The target is the DUF5615 family PIN-like protein from Truepera sp.

Target sequence: MKFLTDEHIPPALLRGLLRERPKLDIAEVRKAGLVGKPDPLILERAAAEGRILITRDVSTMPDYAYARVKAGLPMPGVFIWRRKASIGEVLASLLLITAVSQEEEWDQQVIYVPLD

Starting antibody, with VH and VL each numbered sequentially: VH: QVQLQQPGAELVKPGASVKLSCKASGYTSDDSFMHWVKQRPGRGLEWIGRINTVYGLAKYNEKFKSKATLTVDKPSSTAYMQLSSLTSEDSAVYYCARGAGIFPSSLAYWGQGTTVTVSS VL: QAVVTQESALTTSPGETVTLTCRSSTGAVKTSNNANWVQEKPDHLFTGLIGGTSIRFPGVPARFSGSLIGNKAALTITGAQTEDEAIYFCALYINGQKVFGGGTKLTVL

The two are predicted to dock like this:
């Protein structure tokens, strides 16, 4: 399961994920030269690399992800950090998702984390 | 308590379409998937597909892609499955099932099922 | 096409421990196959028990547990009760699809 994190995801989340699952393939928008790029370009990069996007953008990213699916464009998945959710709750949810599911379950899906 | 309400029975003619409803109530997350499952006597259970109840994004079993269409009406907390071009092979009990909040692709809560009978 | 196989029938007694299994035709069942266990009682009364291979849903009695045993998903009922007499289905996520087993009829005598 491969991820792309946007620039607003705290580094502590990435450290927590890699501590528990050292072989997770996680790319960062900041390190990929995508800081300040529009949501459609971030989604295009995630799709090109087969990555599920992890984002704190609850306002516009879901709409752009939905538009890609409606247009028949690739969208490997978007996991949205719920407002008010703690880093511990999100970390636990992502560790669960990576343990009990395969990436194909999330293809063309937008979900909120933590899982309720 | 999560509850999923389905009509008990539908009698339909071959070649017609039918739209089955599943109304959710109780303390549920709006972020779960609603799954649809077919049961024929002696044939066990078949997964038809699932729909994201927030964004209406559906995923289908390949066998059912041309048969079933999944939709949601978020204001009424109601999911729908339309079955098209009905034949006798579509006579079955159809269930909706919803995940618990801890994992949306699970089959935690089930409706009572709708018995669809296709006859001339 | 993937086939998921379960025992057709098992018999146990009140207080006994019984284990139901769920095998995939495509290979060893892994935690990532997201095994779900569902109970069917008369008349079409379905209740989810387990998801994510081992996670009990809210309100499910602690006597029900899910695991992997060998290459199979497993449902264990520790201290079976007469109300546990039912048909038990497993479902696995395989090749992008959720696939049900044929169901196990559990008799509690």
């Amino acid at each position: 399961m491969k991820f792309l994190t946007d620039e607003h995801i705290p580094p502590a989340l990435l450290r927590g994920l890699l501590r528990e699952r050292p072989k997770l393939d996680i790319a960062e928008v900041r390190k990929a030269g995508l800081v300040g790029k529009p949501d459609p370009l971030i989604l295009e990069r995630a799709a090109a690399e087969g990555r599920i996007l992890i984002t704190r953008d609850v306002s516009t990213m879901p709409d752009y992800a939905y538009a890609r699916v409606k247009a028949g464009l690739p969208m490997p998945g978007v996991f949205i950090w719920r407002r008010k959710a703690s880093i511990g709750e999100v970390l636990a949810s992502l560790l669960l998702i990576t343990a009990v599911s395969q990436e194909e379950e999330w293809d063309q899906q937008v979900i909120y984390v933590p899982l309720d | 308590q999560v509850q999923l309400q389905q009509p008990g029975a539908e009698l339909v003619k071959p070649g017609a379409s039918v739209k089955l409803s599943c109304k959710a109530s109780g303390y549920t997350s709006d972020d779960s998937f609603m799954h649809w499952v077919k049961q024929r006597p002696g044939r066990g259970l078949e997964w038809i597909g699932r729909i994201n109840t927030v964004y209406g994004l559906a995923k289908y079993n390949e066998k059912f892609k041309s048969k079933a269409t999944l939709t949601v009406d978020k204001p009424s907390s109601t999911a729908y499955m339309q079955l098209s071009s009905l034949t006798s092979e579509d006579s079955a009990v159809y269930y909706c099932a919803r995940g618990a909040g801890i994992f949306p692709s699970s089959l935690a809560y089930w409706g009572q099922g709708t018995t669809v009978t296709v006859s001339s | 096409q993937a086939v998921v196989t379960q025992e057709s029938a098992l018999t146990t007694s009140p207080g006994e421990t019984v284990t139901l299994t769920c095998r995939s035709s495509t290979g060893a069942v892994k935690t990532s196959n997201n095994a779900n266990w569902v109970q069917e009682k008369p008349d079409h009364l379905f209740t989810g028990l387990i998801g994510g291979t081992s996670i009990r849903f809210p309100g499910v009695p602690a006597r029900f547990s899910g695991s992997l045993i060998g290459n199979k998903a497993a449902l264990t009922i520790t201290g079976a009760q007469t109300e546990d007499e039912a048909i038990y289905f497993c479902a696995l996520y395989i090749n992008g699809q959720k696939v049900f087993g044929g169901g196990t009829k559990l008799t509690v005598l």

All structures and effects on binding described here are computed predictions, not measurements.

## VH position 31

What does VH Asp31Asn do in CDR-H1? The variant is predicted to bind more tightly and becomes the running best. Asp31 forms a salt bridge with the target's Arg82 but sits near its negatively charged Asp116. Neutral Asn31 keeps packing against target Tyr112, adds Ile111 and hydrogen-bonds to the Tyr112 backbone, while VH Asp30 takes over the salt bridge. Trading repulsion for a backbone bond probably explains the gain.

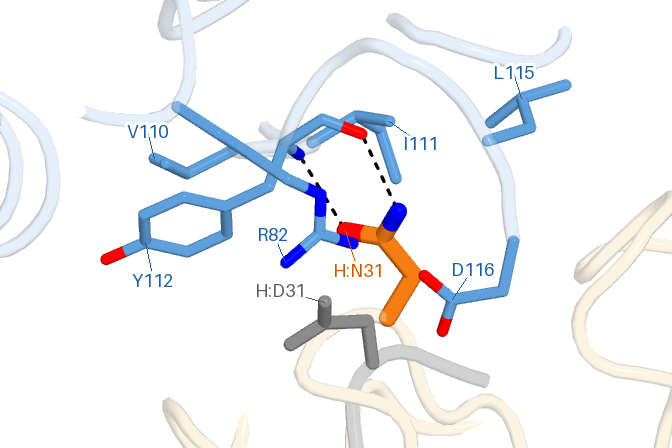
VH Asp31Asn near target Arg82, Ile111, Tyr112 and Asp116, with the old side chain gray, the new one orange and target residues blue. These views use one predicted model apiece and draw its polar contacts as dashes; the discussion ignores those that don't recur across predictions.

## VH position 30

How does the neighbouring edit VH Asp30Thr fare? Predicted binding is unchanged, so the running best stands. Threonine replaces the salt bridge with hydrogen bonds to target Arg82 and Asp116, apparently an even exchange.

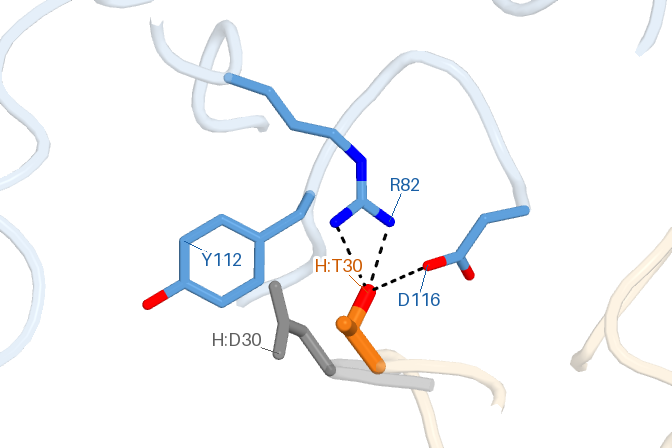
VH Asp30Thr beside target Arg82, Tyr112 and Asp116.

## VH position 29

What follows from VH Ser29Ile in the same loop? The variant is predicted to bind more weakly and is dropped. Serine hydrogen-bonds to target Asp116, whereas isoleucine only grazes it. A bulky, nonpolar side chain likely makes a poor neighbour for this carboxylate.

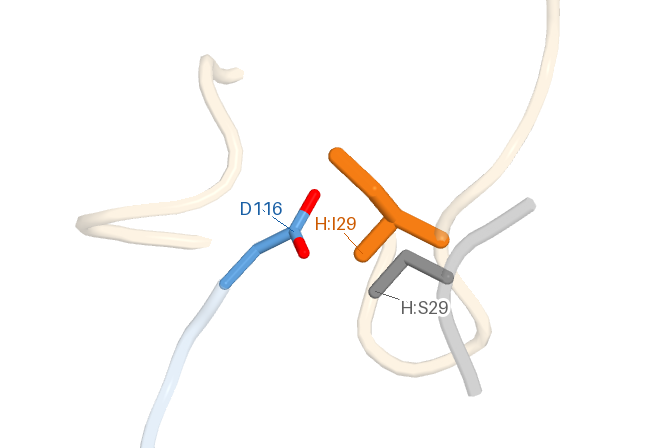
VH Ser29Ile beside target Asp116.

## VH positions 31 and 104

What if VH Asn31Met is paired with VH Pro104Asp in CDR-H3? Predicted binding is greatly reduced, and neither edit is kept. Methionine still packs against target Ile111 and Tyr112 but lacks the backbone hydrogen bond. Proline rests on target Leu115, whereas aspartate finds no lasting partner. Either loss could be responsible.

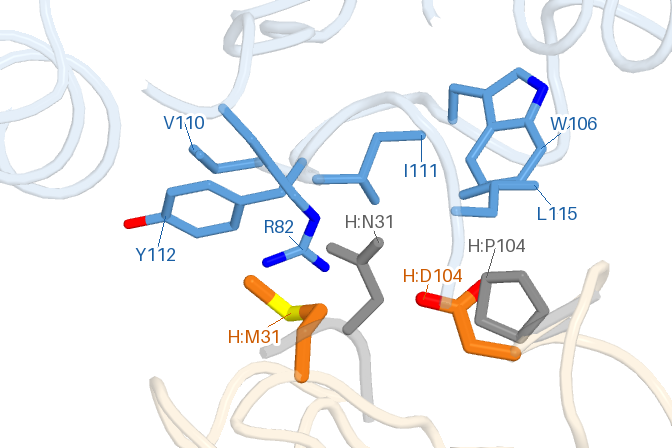
VH Asn31Met and Pro104Asp near target Trp106, Ile111, Tyr112 and Leu115.

## VH position 50

Does VH Arg50His in CDR-H2 make a difference? Predicted binding stays about the same, and arginine remains. It packs against target Glu105 and hydrogen-bonds to its backbone, while the shorter histidine merely brushes target Gln109. The contacts do not explain why this costs so little.

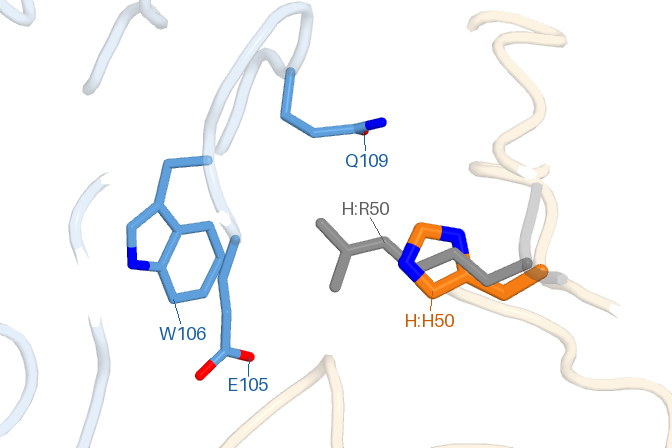
VH Arg50His near target Glu105, Trp106 and Gln109.

## VH position 102

What about VH Ile102Ser in CDR-H3? Predicted binding holds steady, as does the running best. Both side chains only skim target Leu96, Leu115 and Asp116, so size and polarity seem to matter little here.

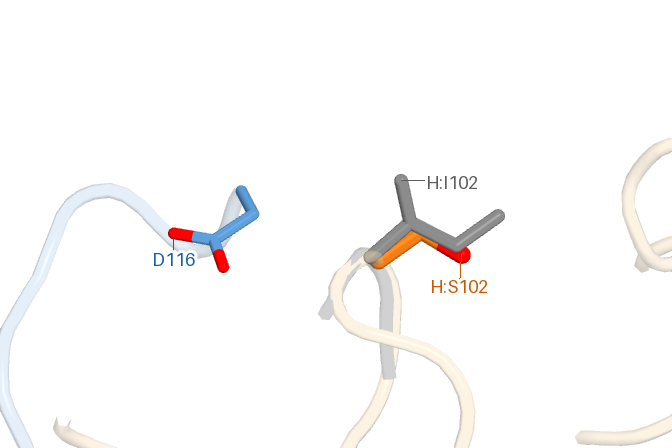
VH Ile102Ser near target Asp116.

## VH positions 30 and 55

What happens when VH Asp30Thr joins VH Tyr55Phe in CDR-H2? This variant is predicted to bind more tightly, and both edits enter the running best. Thr30 gives up the salt bridge but packs against target Arg82 and Tyr112 and hydrogen-bonds to Asp116. Phe55 loses tyrosine's hydrogen bond to target Tyr112 and its contacts with Tyr66, yet still lies against Pro62, Val110 and Tyr112. Nearby, VH Leu57 gains contacts with target Gln109 and Val110.

Since Asp30Thr alone makes no difference, the gain probably comes from Tyr55Phe or from the combination. A ring without a hydroxyl may suit this largely nonpolar patch.

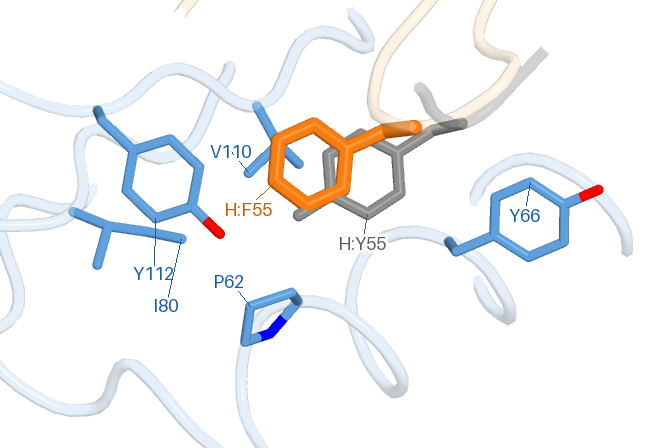
VH Tyr55Phe among target Pro62, Tyr66, Ile80, Val110 and Tyr112.

## VL position 32

What does VL Ser32Tyr do in CDR-L1? It leaves predicted binding unchanged and is not kept. Serine makes backbone-to-backbone hydrogen bonds with target Ala99 and Gln102. Tyrosine retains only the first but packs against target Ser101 and Gln102, which may compensate.

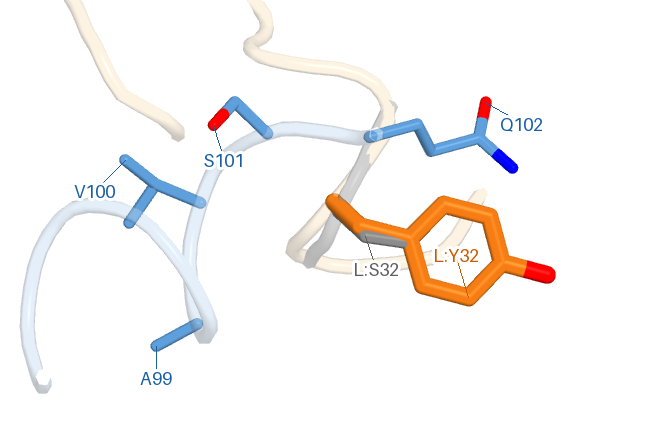
VL Ser32Tyr beside target Ala99, Val100, Ser101 and Gln102.

## VH position 103

How does VH Phe103Ile in CDR-H3 compare? The prediction is level with the running best, so phenylalanine stays. Its ring packs against target Val100 and Trp106, while isoleucine contacts Leu96 instead. This hydrophobic surface seems to accept either arrangement.

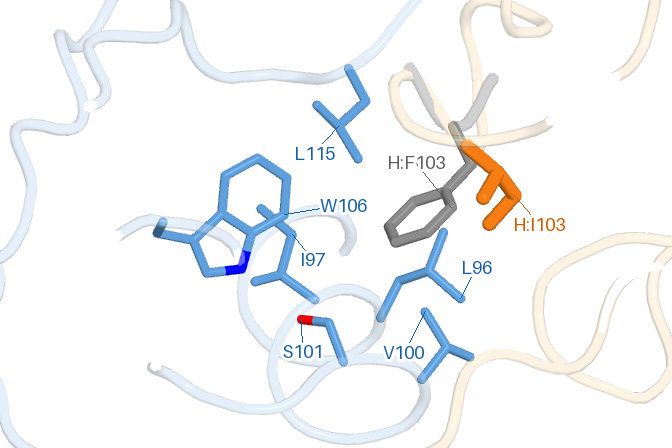
VH Phe103Ile near target Leu96, Val100, Trp106 and Leu115.

## VL position 93

What comes of VL Tyr93Arg in CDR-L3? Predicted binding is reduced, and the edit is set aside. Tyrosine packs against target Glu104 and Glu105 and hydrogen-bonds to the Glu104 backbone. Arginine replaces all this with a salt bridge to Glu105, while VL Asn34 loses its hydrogen bonds to target Val100 and Glu105. The charge pair apparently cannot repay those losses.

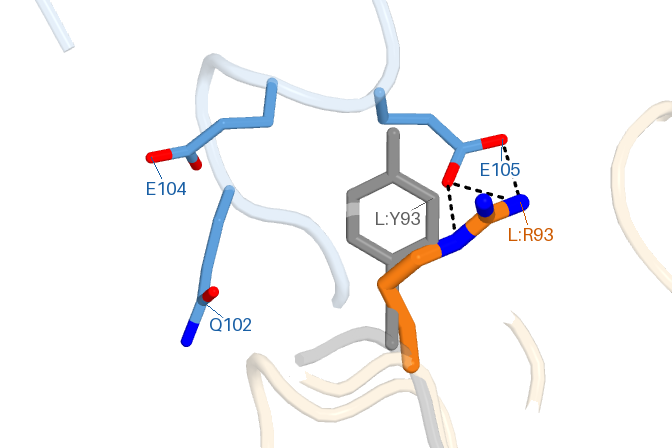
VL Tyr93Arg near target Gln102, Glu104 and Glu105.

## VH position 101

Does VH Gly101Ser in CDR-H3 change anything? Predicted binding is much the same, and glycine is retained. It makes only glancing contact with target Leu115 and Asp116, and serine just grazes Asp116, so the hydroxyl appears to add little.

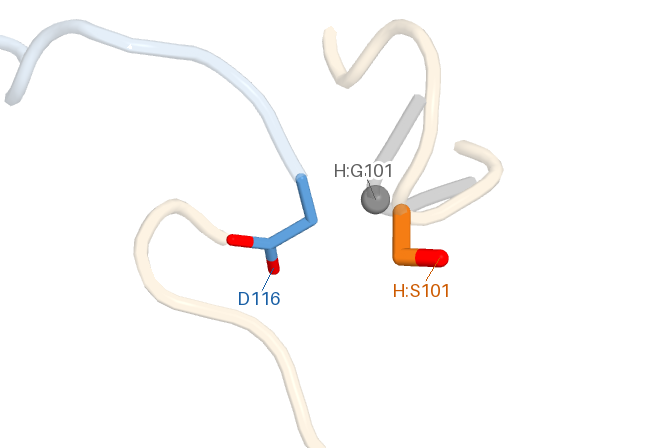
VH Gly101Ser near target Asp116.

## Revisiting VH position 31

What is the effect of VH Asn31Pro? The variant is predicted to bind far more weakly and is discarded. Asparagine's packing against target Ile111 and Tyr112 disappears, along with its backbone hydrogen bond, and proline only brushes target Arg82 and Asp116. VH Thr30 also loses several contacts, suggesting that the rigid ring, which cannot donate a hydrogen bond, distorts CDR-H1.

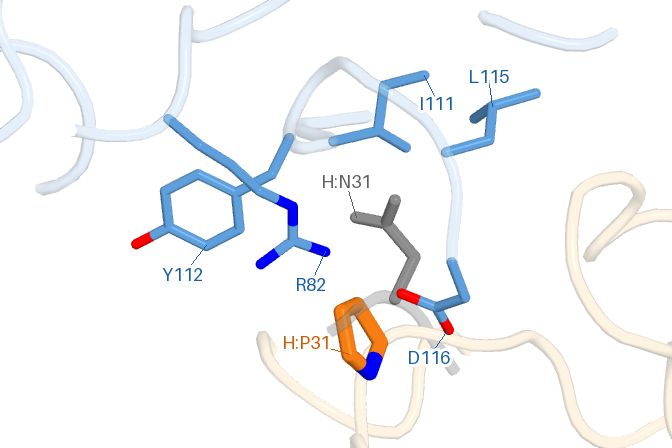
VH Asn31Pro near target Arg82, Ile111, Tyr112 and Asp116.

## VL position 96

How does VL Gly96Tyr in CDR-L3 fare? Predicted binding is unaffected, leaving the running best in place. Glycine hardly reaches target Glu104, whereas tyrosine packs against Glu104 and Asp107. VH Lys59 meanwhile swaps its hydrogen bond to the target's Glu104 backbone for a salt bridge with Asp107. More contact does not guarantee a predicted gain.

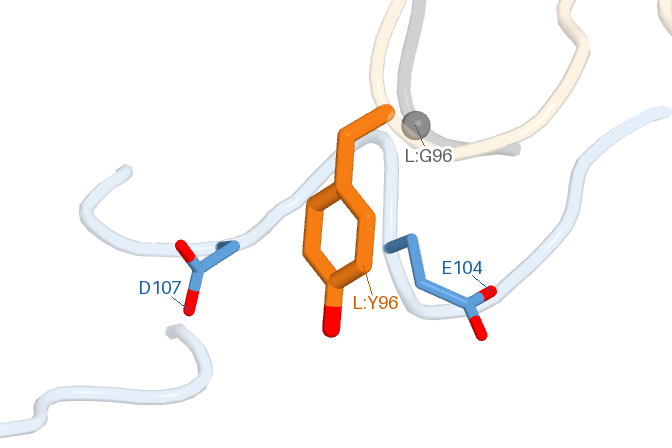
VL Gly96Tyr beside target Glu104 and Asp107.

## VL positions 32 and 93

What do VL Ser32Tyr and VL Tyr93Arg do together? Predicted binding is reduced, so neither is carried forward. Tyr32 again trades a backbone bond for packing against target Ser101 and Gln102. Arg93 forms its salt bridge with target Glu105, but the Glu104 contacts and both VL Asn34 hydrogen bonds are lost. The single edits point to Tyr93Arg as the likely cause.

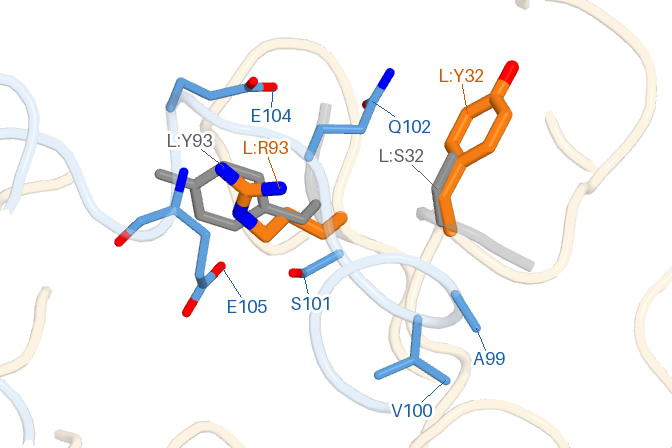
VL Ser32Tyr and Tyr93Arg near target Ala99, Ser101, Gln102, Glu104 and Glu105.

## What this target wants

The best design carries VH Asp30Thr, Asp31Asn and Tyr55Phe. It is predicted to bind far more tightly than the start, with a confidently modelled interface.

Final sequence: VH: QVQLQQPGAELVKPGASVKLSCKASGYTSTNSFMHWVKQRPGRGLEWIGRINTVFGLAKYNEKFKSKATLTVDKPSSTAYMQLSSLTSEDSAVYYCARGAGIFPSSLAYWGQGTTVTVSS VL: QAVVTQESALTTSPGETVTLTCRSSTGAVKTSNNANWVQEKPDHLFTGLIGGTSIRFPGVPARFSGSLIGNKAALTITGAQTEDEAIYFCALYINGQKVFGGGTKLTVL

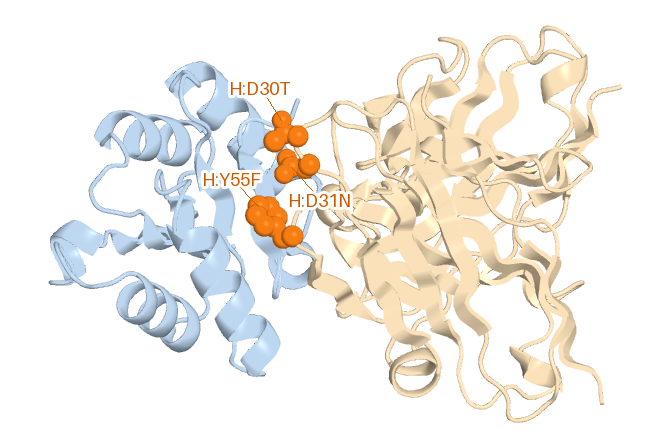
The final complex, with the target pale blue, the binder pale orange and side chains that differ from the start as orange spheres.

The predictions favor small, polar side chains in CDR-H1: VH Ser29 beside target Asp116, VH Thr30 between Arg82 and Asp116, and above all VH Asn31 bonded to the Tyr112 backbone. They favor nonpolar packing from VH Phe55, alongside Thr30, on target Pro62, Val110 and Tyr112. VH Phe33 and Leu57, both untested, also pack along that target strand. At target Glu104 and Glu105, the preference is for aromatic VL Tyr93, with VL Asn34 hydrogen-bonding nearby.

VH 50, 101, 102 and 103 and VL 32 and 96 tolerate the substitutions tried, without predicted gain. The predictions argue against isoleucine at VH 29, aspartate or proline at VH 31, the pairing of VH Met31 with Asp104, and arginine at VL 93, even though it complements the target's charge.